Target, a NIPSNAP protein from Bradyrhizobium: MPAVVMQFVSHPRPGSDLATVLQLAKDGAALWRKHGADVSYWSVIGGEVGNYAFVARFDSVEAYGRTLASLGADPAFVEFQAKRLKAGQSDWVRSNVSIQVDL

Starting binder, a nanobody (VHH): QVQLQESGGGLVQPGGSLRLSCAASGFTVSDSIMSWVRQAPGEGREWVSTIIPAGFLPYYADSVEGRFTIARDNVKNTLYLLMDSLKSDDTAVYYCARFAFDFDEPLQAYWGQGTQVTVSS

Computed backbone of the complex, before any changes:
């Protein structure tokens, strides 16, 4: 079954506090992991340097669907989204959901 | 404004069939990743099926594969769940869901109000 990857790319604003950016990423990762996502966080060091990528990987579309159903129903997810927006640390750049193509 | 409204639920006998509809407004169903999710009494939400834009076959939970079909009508901007060979275990409230990505959010979850499906034993 093909894997699914969700990628959320952001860019810290000028004057942002990197410790706060990283803590928000940790908080987000804990929430997504609670609902079964395999999360990693990446600093872009070539191309769009300065961007960060929050990556959630799923072994299948079923795993992806189960996590989104569970996460979307969790009140903590709404609370986290509000917290991240209030913190105002980063600008959103783009989001992608990709499915594995067999080579 | 994104809105989702489910309909078509009801009481059916085991082995029966139903077609659920999800009328959508504020976005285009054919360009979206759309899902059906169900919730039985006293249980968490269970993923049922997902349809993605162009080029891929729909996906189903093992418990419904071969019995349920997810489909969409681009003219009516409507998502469907065709349910055959219904079992008592399929009794649940069925929700249409859209998971979208906004400027400042990694995920926005939009749900309809749900439609009750009851399969009598």

The site spanned target helices, including Val61, Tyr64, Leu68, Ala69, Phe77, Gln81 and Arg84, and strands bearing Met6, Phe8, Trp92, Ser95, Val97 and Ile99. The nanobody began with its framework against the helices, its CDR1 loop at target Val97, CDR2 at target Val61 and Ile99, and CDR3 across both helices and strands. Residues are numbered sequentially along each chain, not by an antibody scheme.

All structures and binding outcomes were computer predictions, not measurements. Each step mutated the current lead, initially the starting binder, and was compared with it.

In step 1, Phe56→Leu/Tyr59→Phe gave a predicted loss. In CDR2, Phe56 had rested against target Ile99 and Tyr59 against target Val61. The variant could not be placed reliably on the target, and the cost of removing the ring at 56 could not be separated from that of removing the hydroxyl at 59.

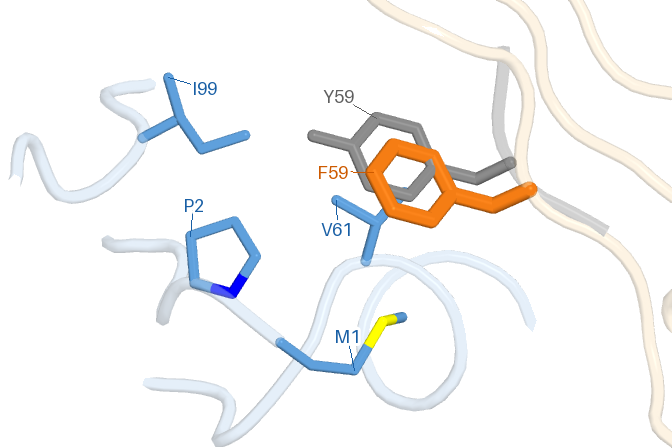
Tyr59→Phe, with the old side chain in gray, the new one in orange, and target Met1, Pro2, Val61 and Ile99 in blue. Throughout, dashed lines are the polar contacts of just the one model drawn; only those that persist from model to model count as bonds in the text.

In step 2, Ile52→Val was inferior by the score. Ile52 in CDR2 had only grazed target Ile99, and the variant yielded no dependable structure of the complex. Shortening a side chain that scarcely reached the target may have left this part of the interface underfilled.

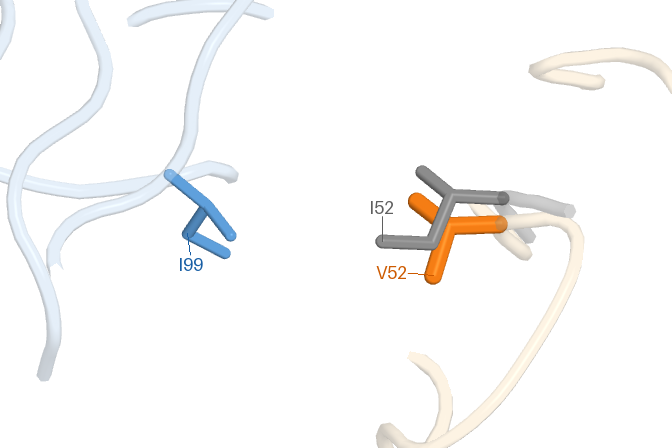
Ile52→Val beside target Ile99.

With Ile33→Thr/Phe99→Tyr in step 3, computed binding went down. Ile33 in CDR1 had contacted target Val97, and Phe99 in CDR3 target Leu68. Both mutations introduced hydroxyls near hydrophobic partners, a plausible penalty, but neither was tested alone and the variant's placement was uncertain.

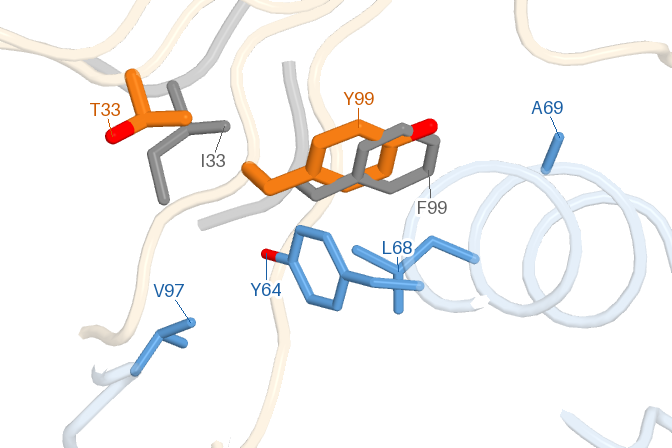
Ile33→Thr/Phe99→Tyr with target Tyr64, Leu68, Ala69 and Val97.

Step 4, Phe101→Tyr, left computed binding about level and was not kept. The new CDR3 ring still lay against target Met6, Ser95 and Val97, though no longer against Phe8. This strand surface appeared to accept either aromatic residue.

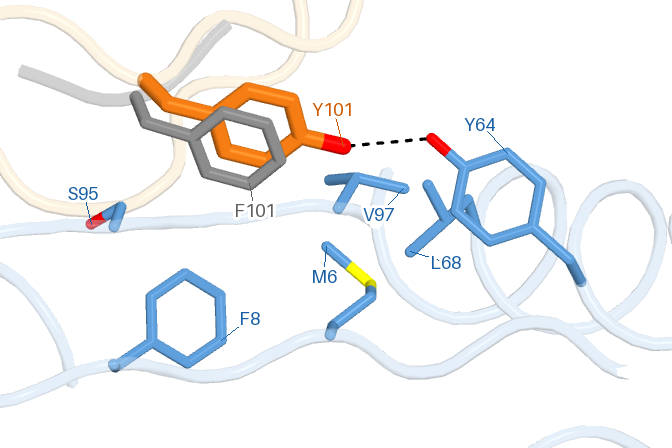
Phe101→Tyr among target Met6, Phe8, Ser95 and Val97.

Leu107→Val, in step 5, brought a predicted loss. Leu107 in CDR3 had nestled against target Trp32 and Phe77 while its backbone hydrogen-bonded to target Gln81. No trustworthy binding mode emerged for the variant; valine was probably too short to reach those rings as well.

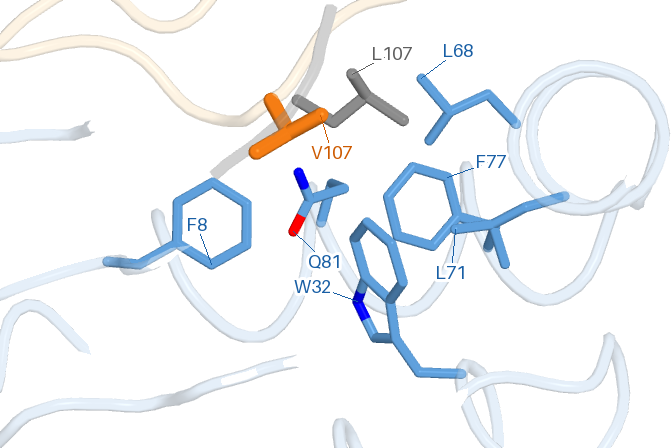
Leu107→Val with target Trp32, Leu68, Leu71, Phe77 and Gln81.

In step 6, Tyr59→Ile lowered computed binding. The tyrosine had leaned on target Val61, whereas the isoleucine variant could not be positioned with confidence. A branched aliphatic side chain may have been a poor substitute for the flat, hydroxyl-bearing ring.

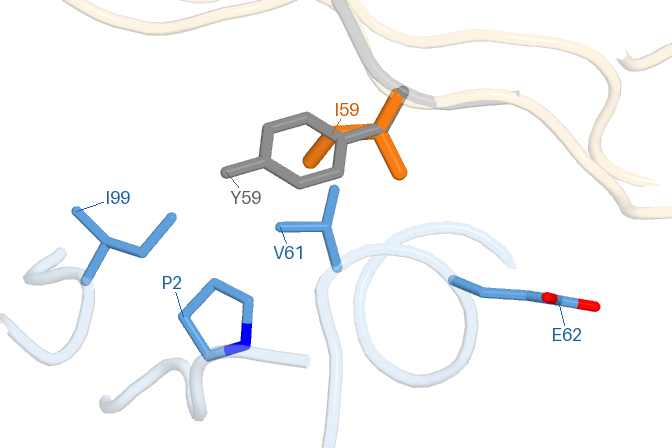
Tyr59→Ile, laid onto the earlier design's pose, with target Pro2, Val61, Glu62 and Ile99.

Step 7, Glu105→Asp, made no appreciable difference to the score, and the starting binder remained the current lead. This CDR3 position exchanged a marginal contact with target Ser95 for one with Leu85. With the charge preserved, side-chain length seemed to matter little.

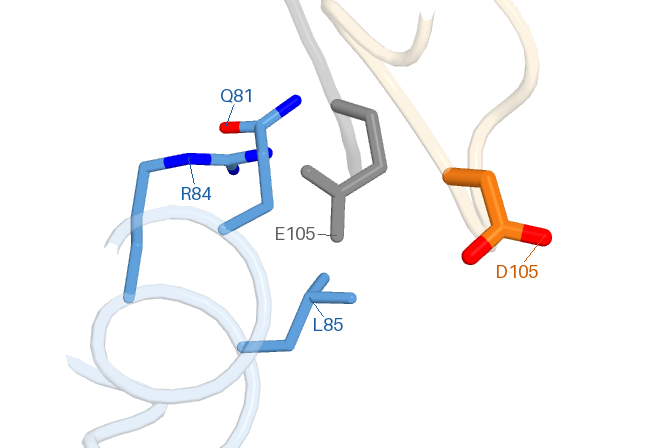
Glu105→Asp near target Gln81, Arg84 and Leu85.

In step 8, Asp104→Pro gave a predicted gain and became the current lead. Aspartate had only brushed target Trp92, whereas proline sat against target Leu85, and the backbone of binder Pro106 gained a hydrogen bond to target Ser95. Proline may have both restrained CDR3 and offered a better surface than a carboxylate to these hydrophobic neighbors.

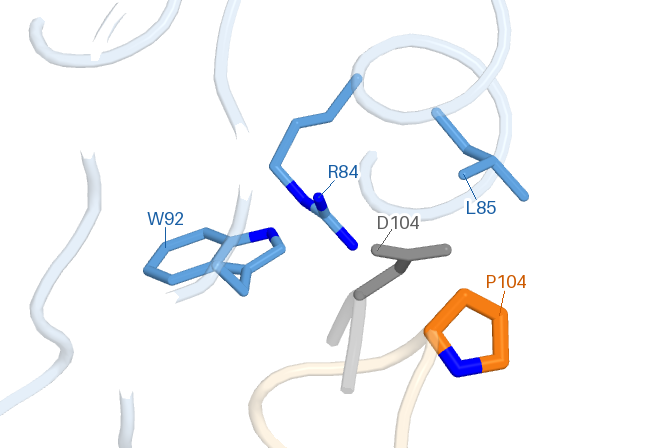
Asp104→Pro with target Arg84, Leu85 and Trp92.

With Phe103→Thr/Pro106→Gly in step 9, computed binding went up, and both CDR3 mutations were carried forward. Phe103 had made no consistent contact, while Thr103 lightly touched target Phe8 and Trp92. Pro106 had contacted target Phe8, Arg84 and Trp92 and bonded to Ser95; Gly106 merely skimmed target Phe8, Gln81 and Arg84.

Elsewhere, binder Phe101 and Glu105 gained backbone hydrogen bonds to target Ser95 and Gln81, respectively, and binder Pro104 met target Trp92. Glu105 lost a salt bridge to target Arg84, and binder Leu107 left target Met6 and Phe8. The loop may have settled into a better overall fit, although neither mutation could be credited alone.

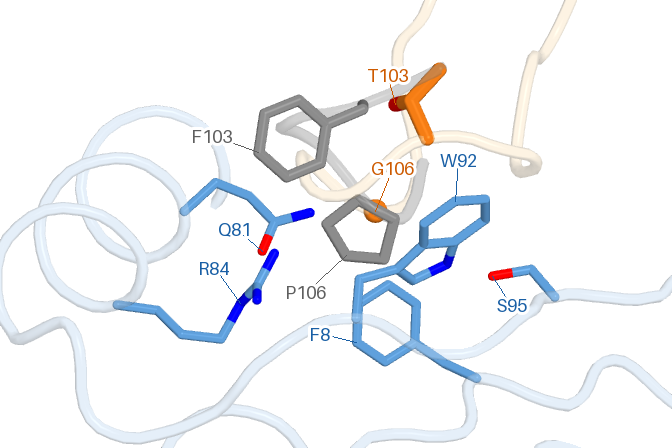
Phe103→Thr/Pro106→Gly with target Phe8, Gln81, Arg84, Trp92 and Ser95.

In step 10, Pro104→Trp scored as inferior to the current lead. Tryptophan kept the backbone hydrogen bond to target Arg84 and the contact with Trp92, and added Leu85. However, binder Ile33 lost target Tyr64 and binder Leu107 lost target Leu71, suggesting that the bulky ring disturbed the fit elsewhere.

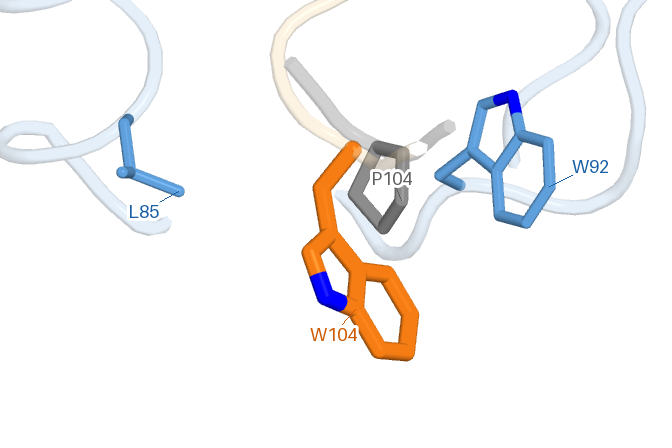
Pro104→Trp beside target Leu85 and Trp92.

Step 11, Thr103→Trp, produced a predicted loss. Where threonine had made only glancing contacts, tryptophan pressed against target Arg84 and Trp92. Binder Pro104 shifted from target Trp92 to Leu85, binder Phe101 lost its bond to target Ser95, and binder Leu107 parted from target Leu71. The indole may have displaced its own loop neighbors.

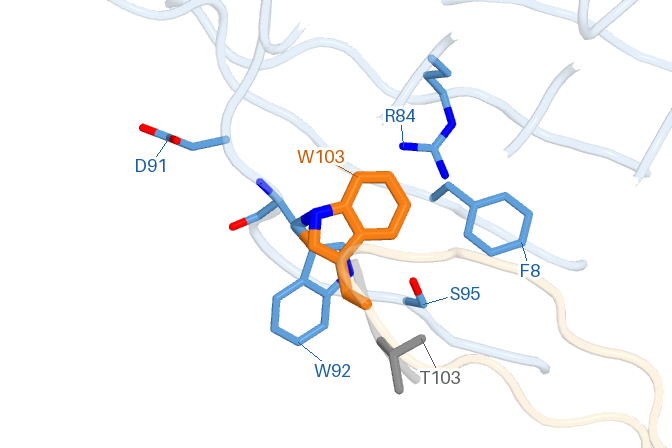
Thr103→Trp with target Phe8, Arg84, Trp92 and Ser95.

After Thr50→Val in step 12, computed binding fell. The contact between this CDR2 residue and target Val61 became marginal. Because the two side chains are similar in size, the threonine hydroxyl may have mattered, though the contacts did not show how.

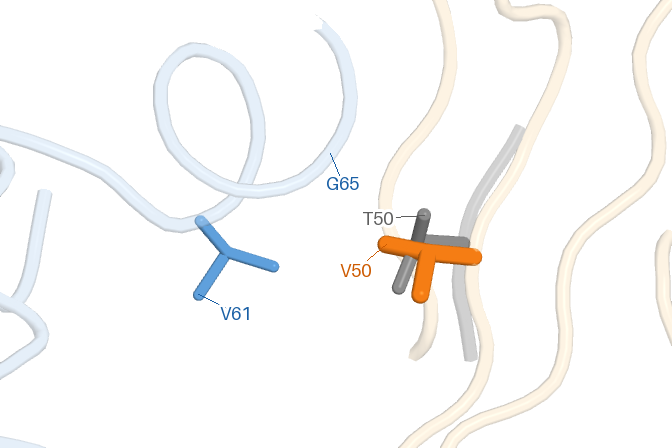
Thr50→Val near target Val61 and Gly65.

Phe99→Leu, in step 13, caused a large predicted loss. Leucine kept target Leu68 and traded Ala69 for Tyr64, while binder Leu107 lost its own contact with target Leu68. The broad phenyl ring probably covered this helix face, and supported nearby packing, better than leucine could.

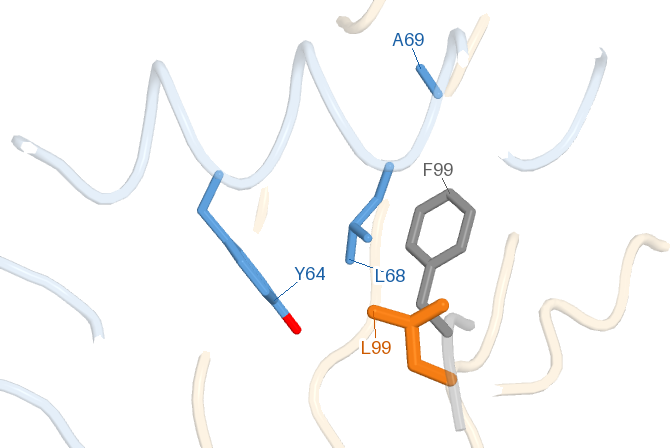
Phe99→Leu with target Tyr64, Leu68 and Ala69.

In step 14, Asp102→Ile sent computed binding sharply down. This CDR3 aspartate had faint contacts with target Trp92 and Ser95, and isoleucine retained only the former. Binder Phe101 lost its bond to target Ser95, and binder Leu107 its contact with target Leu71. The residue's own contacts did not explain so large an effect; aspartate may have helped shape the loop.

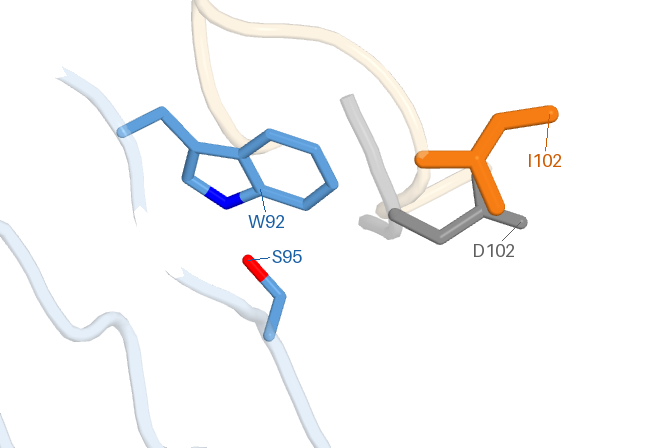
Asp102→Ile near target Trp92 and Ser95.

Step 15, Thr50→Glu/Gly106→Thr, was inferior by the score. Position 50 switched from target Val61 to Tyr64, and Thr106 replaced glycine's light touches with firmer contact on target Phe8 and a hydrogen bond to Gln81. Binder Ile33, however, lost target Tyr64 and Val97. Either mutation could have been responsible.

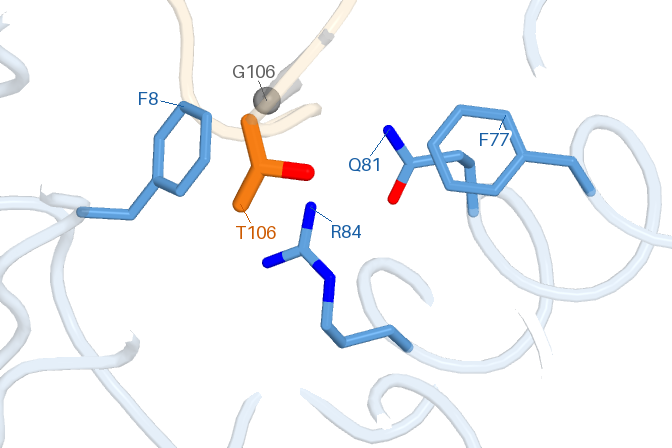
Gly106→Thr with target Phe8, Phe77, Gln81 and Arg84.

In step 16, Gly106→Ser led to a predicted loss. Serine engaged target Gln81 more closely than glycine had, and binder Leu107 and Trp111 gained target Met6 and Ala69, respectively. Meanwhile, the backbone bond of binder Pro104 moved from target Arg84 to Trp92, binder Phe101 lost its bond to target Ser95, and binder Ile33 left target Tyr64. Even a small side chain seemed to alter the loop arrangement that glycine allowed.

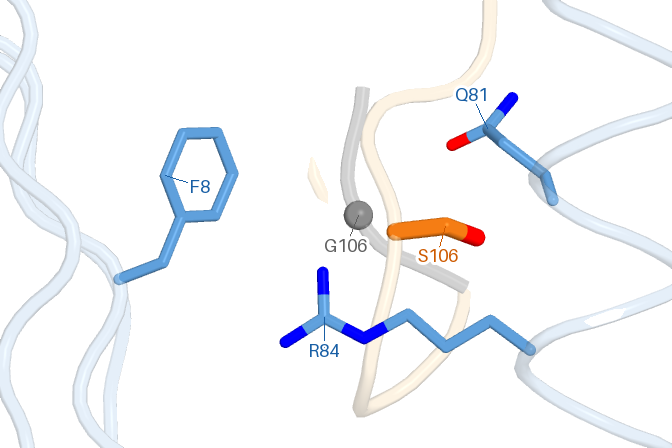
Gly106→Ser with target Phe8, Gln81 and Arg84.

Ile52→Arg/Ala109→Lys, in step 17, was far inferior by the score. Ile52 had lain just within reach of target Ile99, and Ala109 in CDR3 against target Gly72. The variant had no reliably modelled complex. Long, positively charged side chains may have suited these nonpolar surfaces poorly, but their separate effects were unresolved.

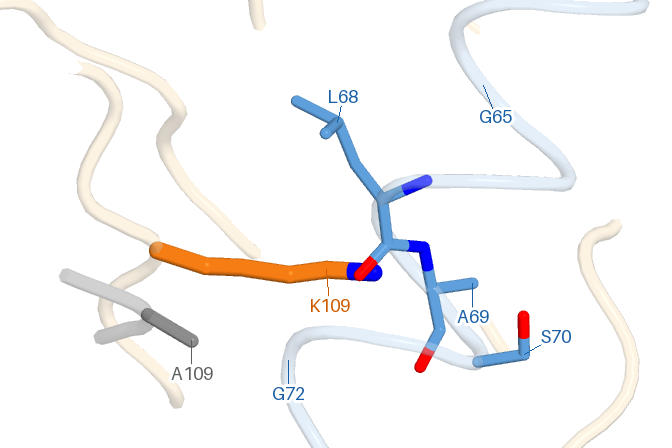
Ala109→Lys, laid onto the earlier design's pose, with target Leu68, Ala69 and Gly72.

In step 18, Ile52→Phe gave a large predicted gain and became the current lead. Instead of grazing target Ile99, the side chain now lay against target Val61 and Tyr64. Framework Trp111 gained target Ala69, while binder Phe101 lost target Met6 and binder Pro104 its backbone bond to target Arg84. The ring probably filled hydrophobic space that isoleucine, and the still smaller valine, had left open.

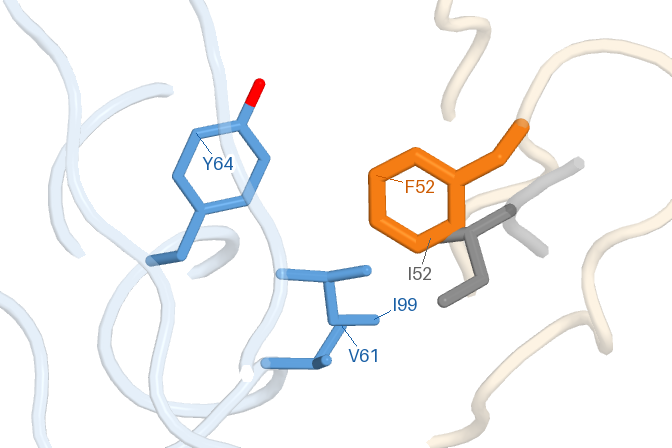
Ile52→Phe with target Val61, Tyr64 and Ile99.

The best design overall, far superior to the start by the score and with a confidently predicted interface, carried Ile52→Phe/Phe103→Thr/Asp104→Pro/Pro106→Gly: QVQLQESGGGLVQPGGSLRLSCAASGFTVSDSIMSWVRQAPGEGREWVSTIFPAGFLPYYADSVEGRFTIARDNVKNTLYLLMDSLKSDDTAVYYCARFAFDTPEGLQAYWGQGTQVTVSS

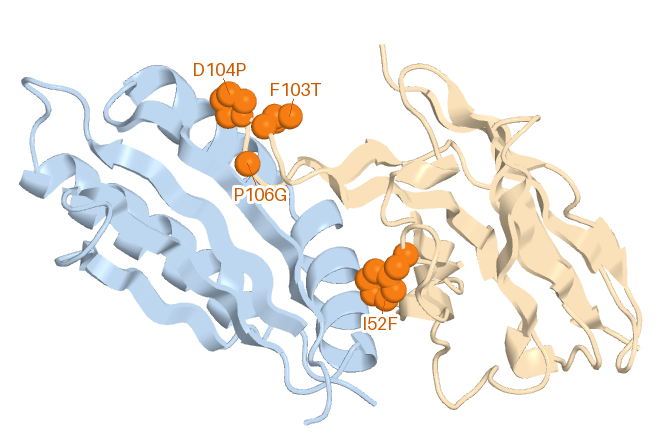
The whole final complex, with the target in pale blue, the binder in pale orange and the side chains that differ from the start as orange spheres.

Against this target, the predictions favored hydrophobic side chains large enough to reach and cover the helices: Phe52 against target Val61 and Tyr64, Phe99 against target Leu68 and Ala69, and Leu107 among target Trp32, Leu68, Leu71 and Phe77. They preferred binder Tyr59 and Thr50 near target Val61, and accepted either phenylalanine or tyrosine at 101 over the strands. Binder Ile33, Phe56 and Ala109 and framework Val37, Trp47 and Trp111 also contributed to the modelled interface, although none was tested individually.

Within CDR3, the predictions favored Asp102, Pro104 against target Trp92, and the compact pairing of Thr103 with Gly106, in a loop whose backbone hydrogen-bonded to target Gln81, Arg84 and Ser95. They disfavored smaller side chains at 52, 99 and 107, isoleucine at 102, tryptophan at 103 or 104, even serine at 106, and positive charges placed together at 52 and 109. Extra contact at a mutated loop position tended to bring no predicted benefit when packing or backbone bonds were lost elsewhere.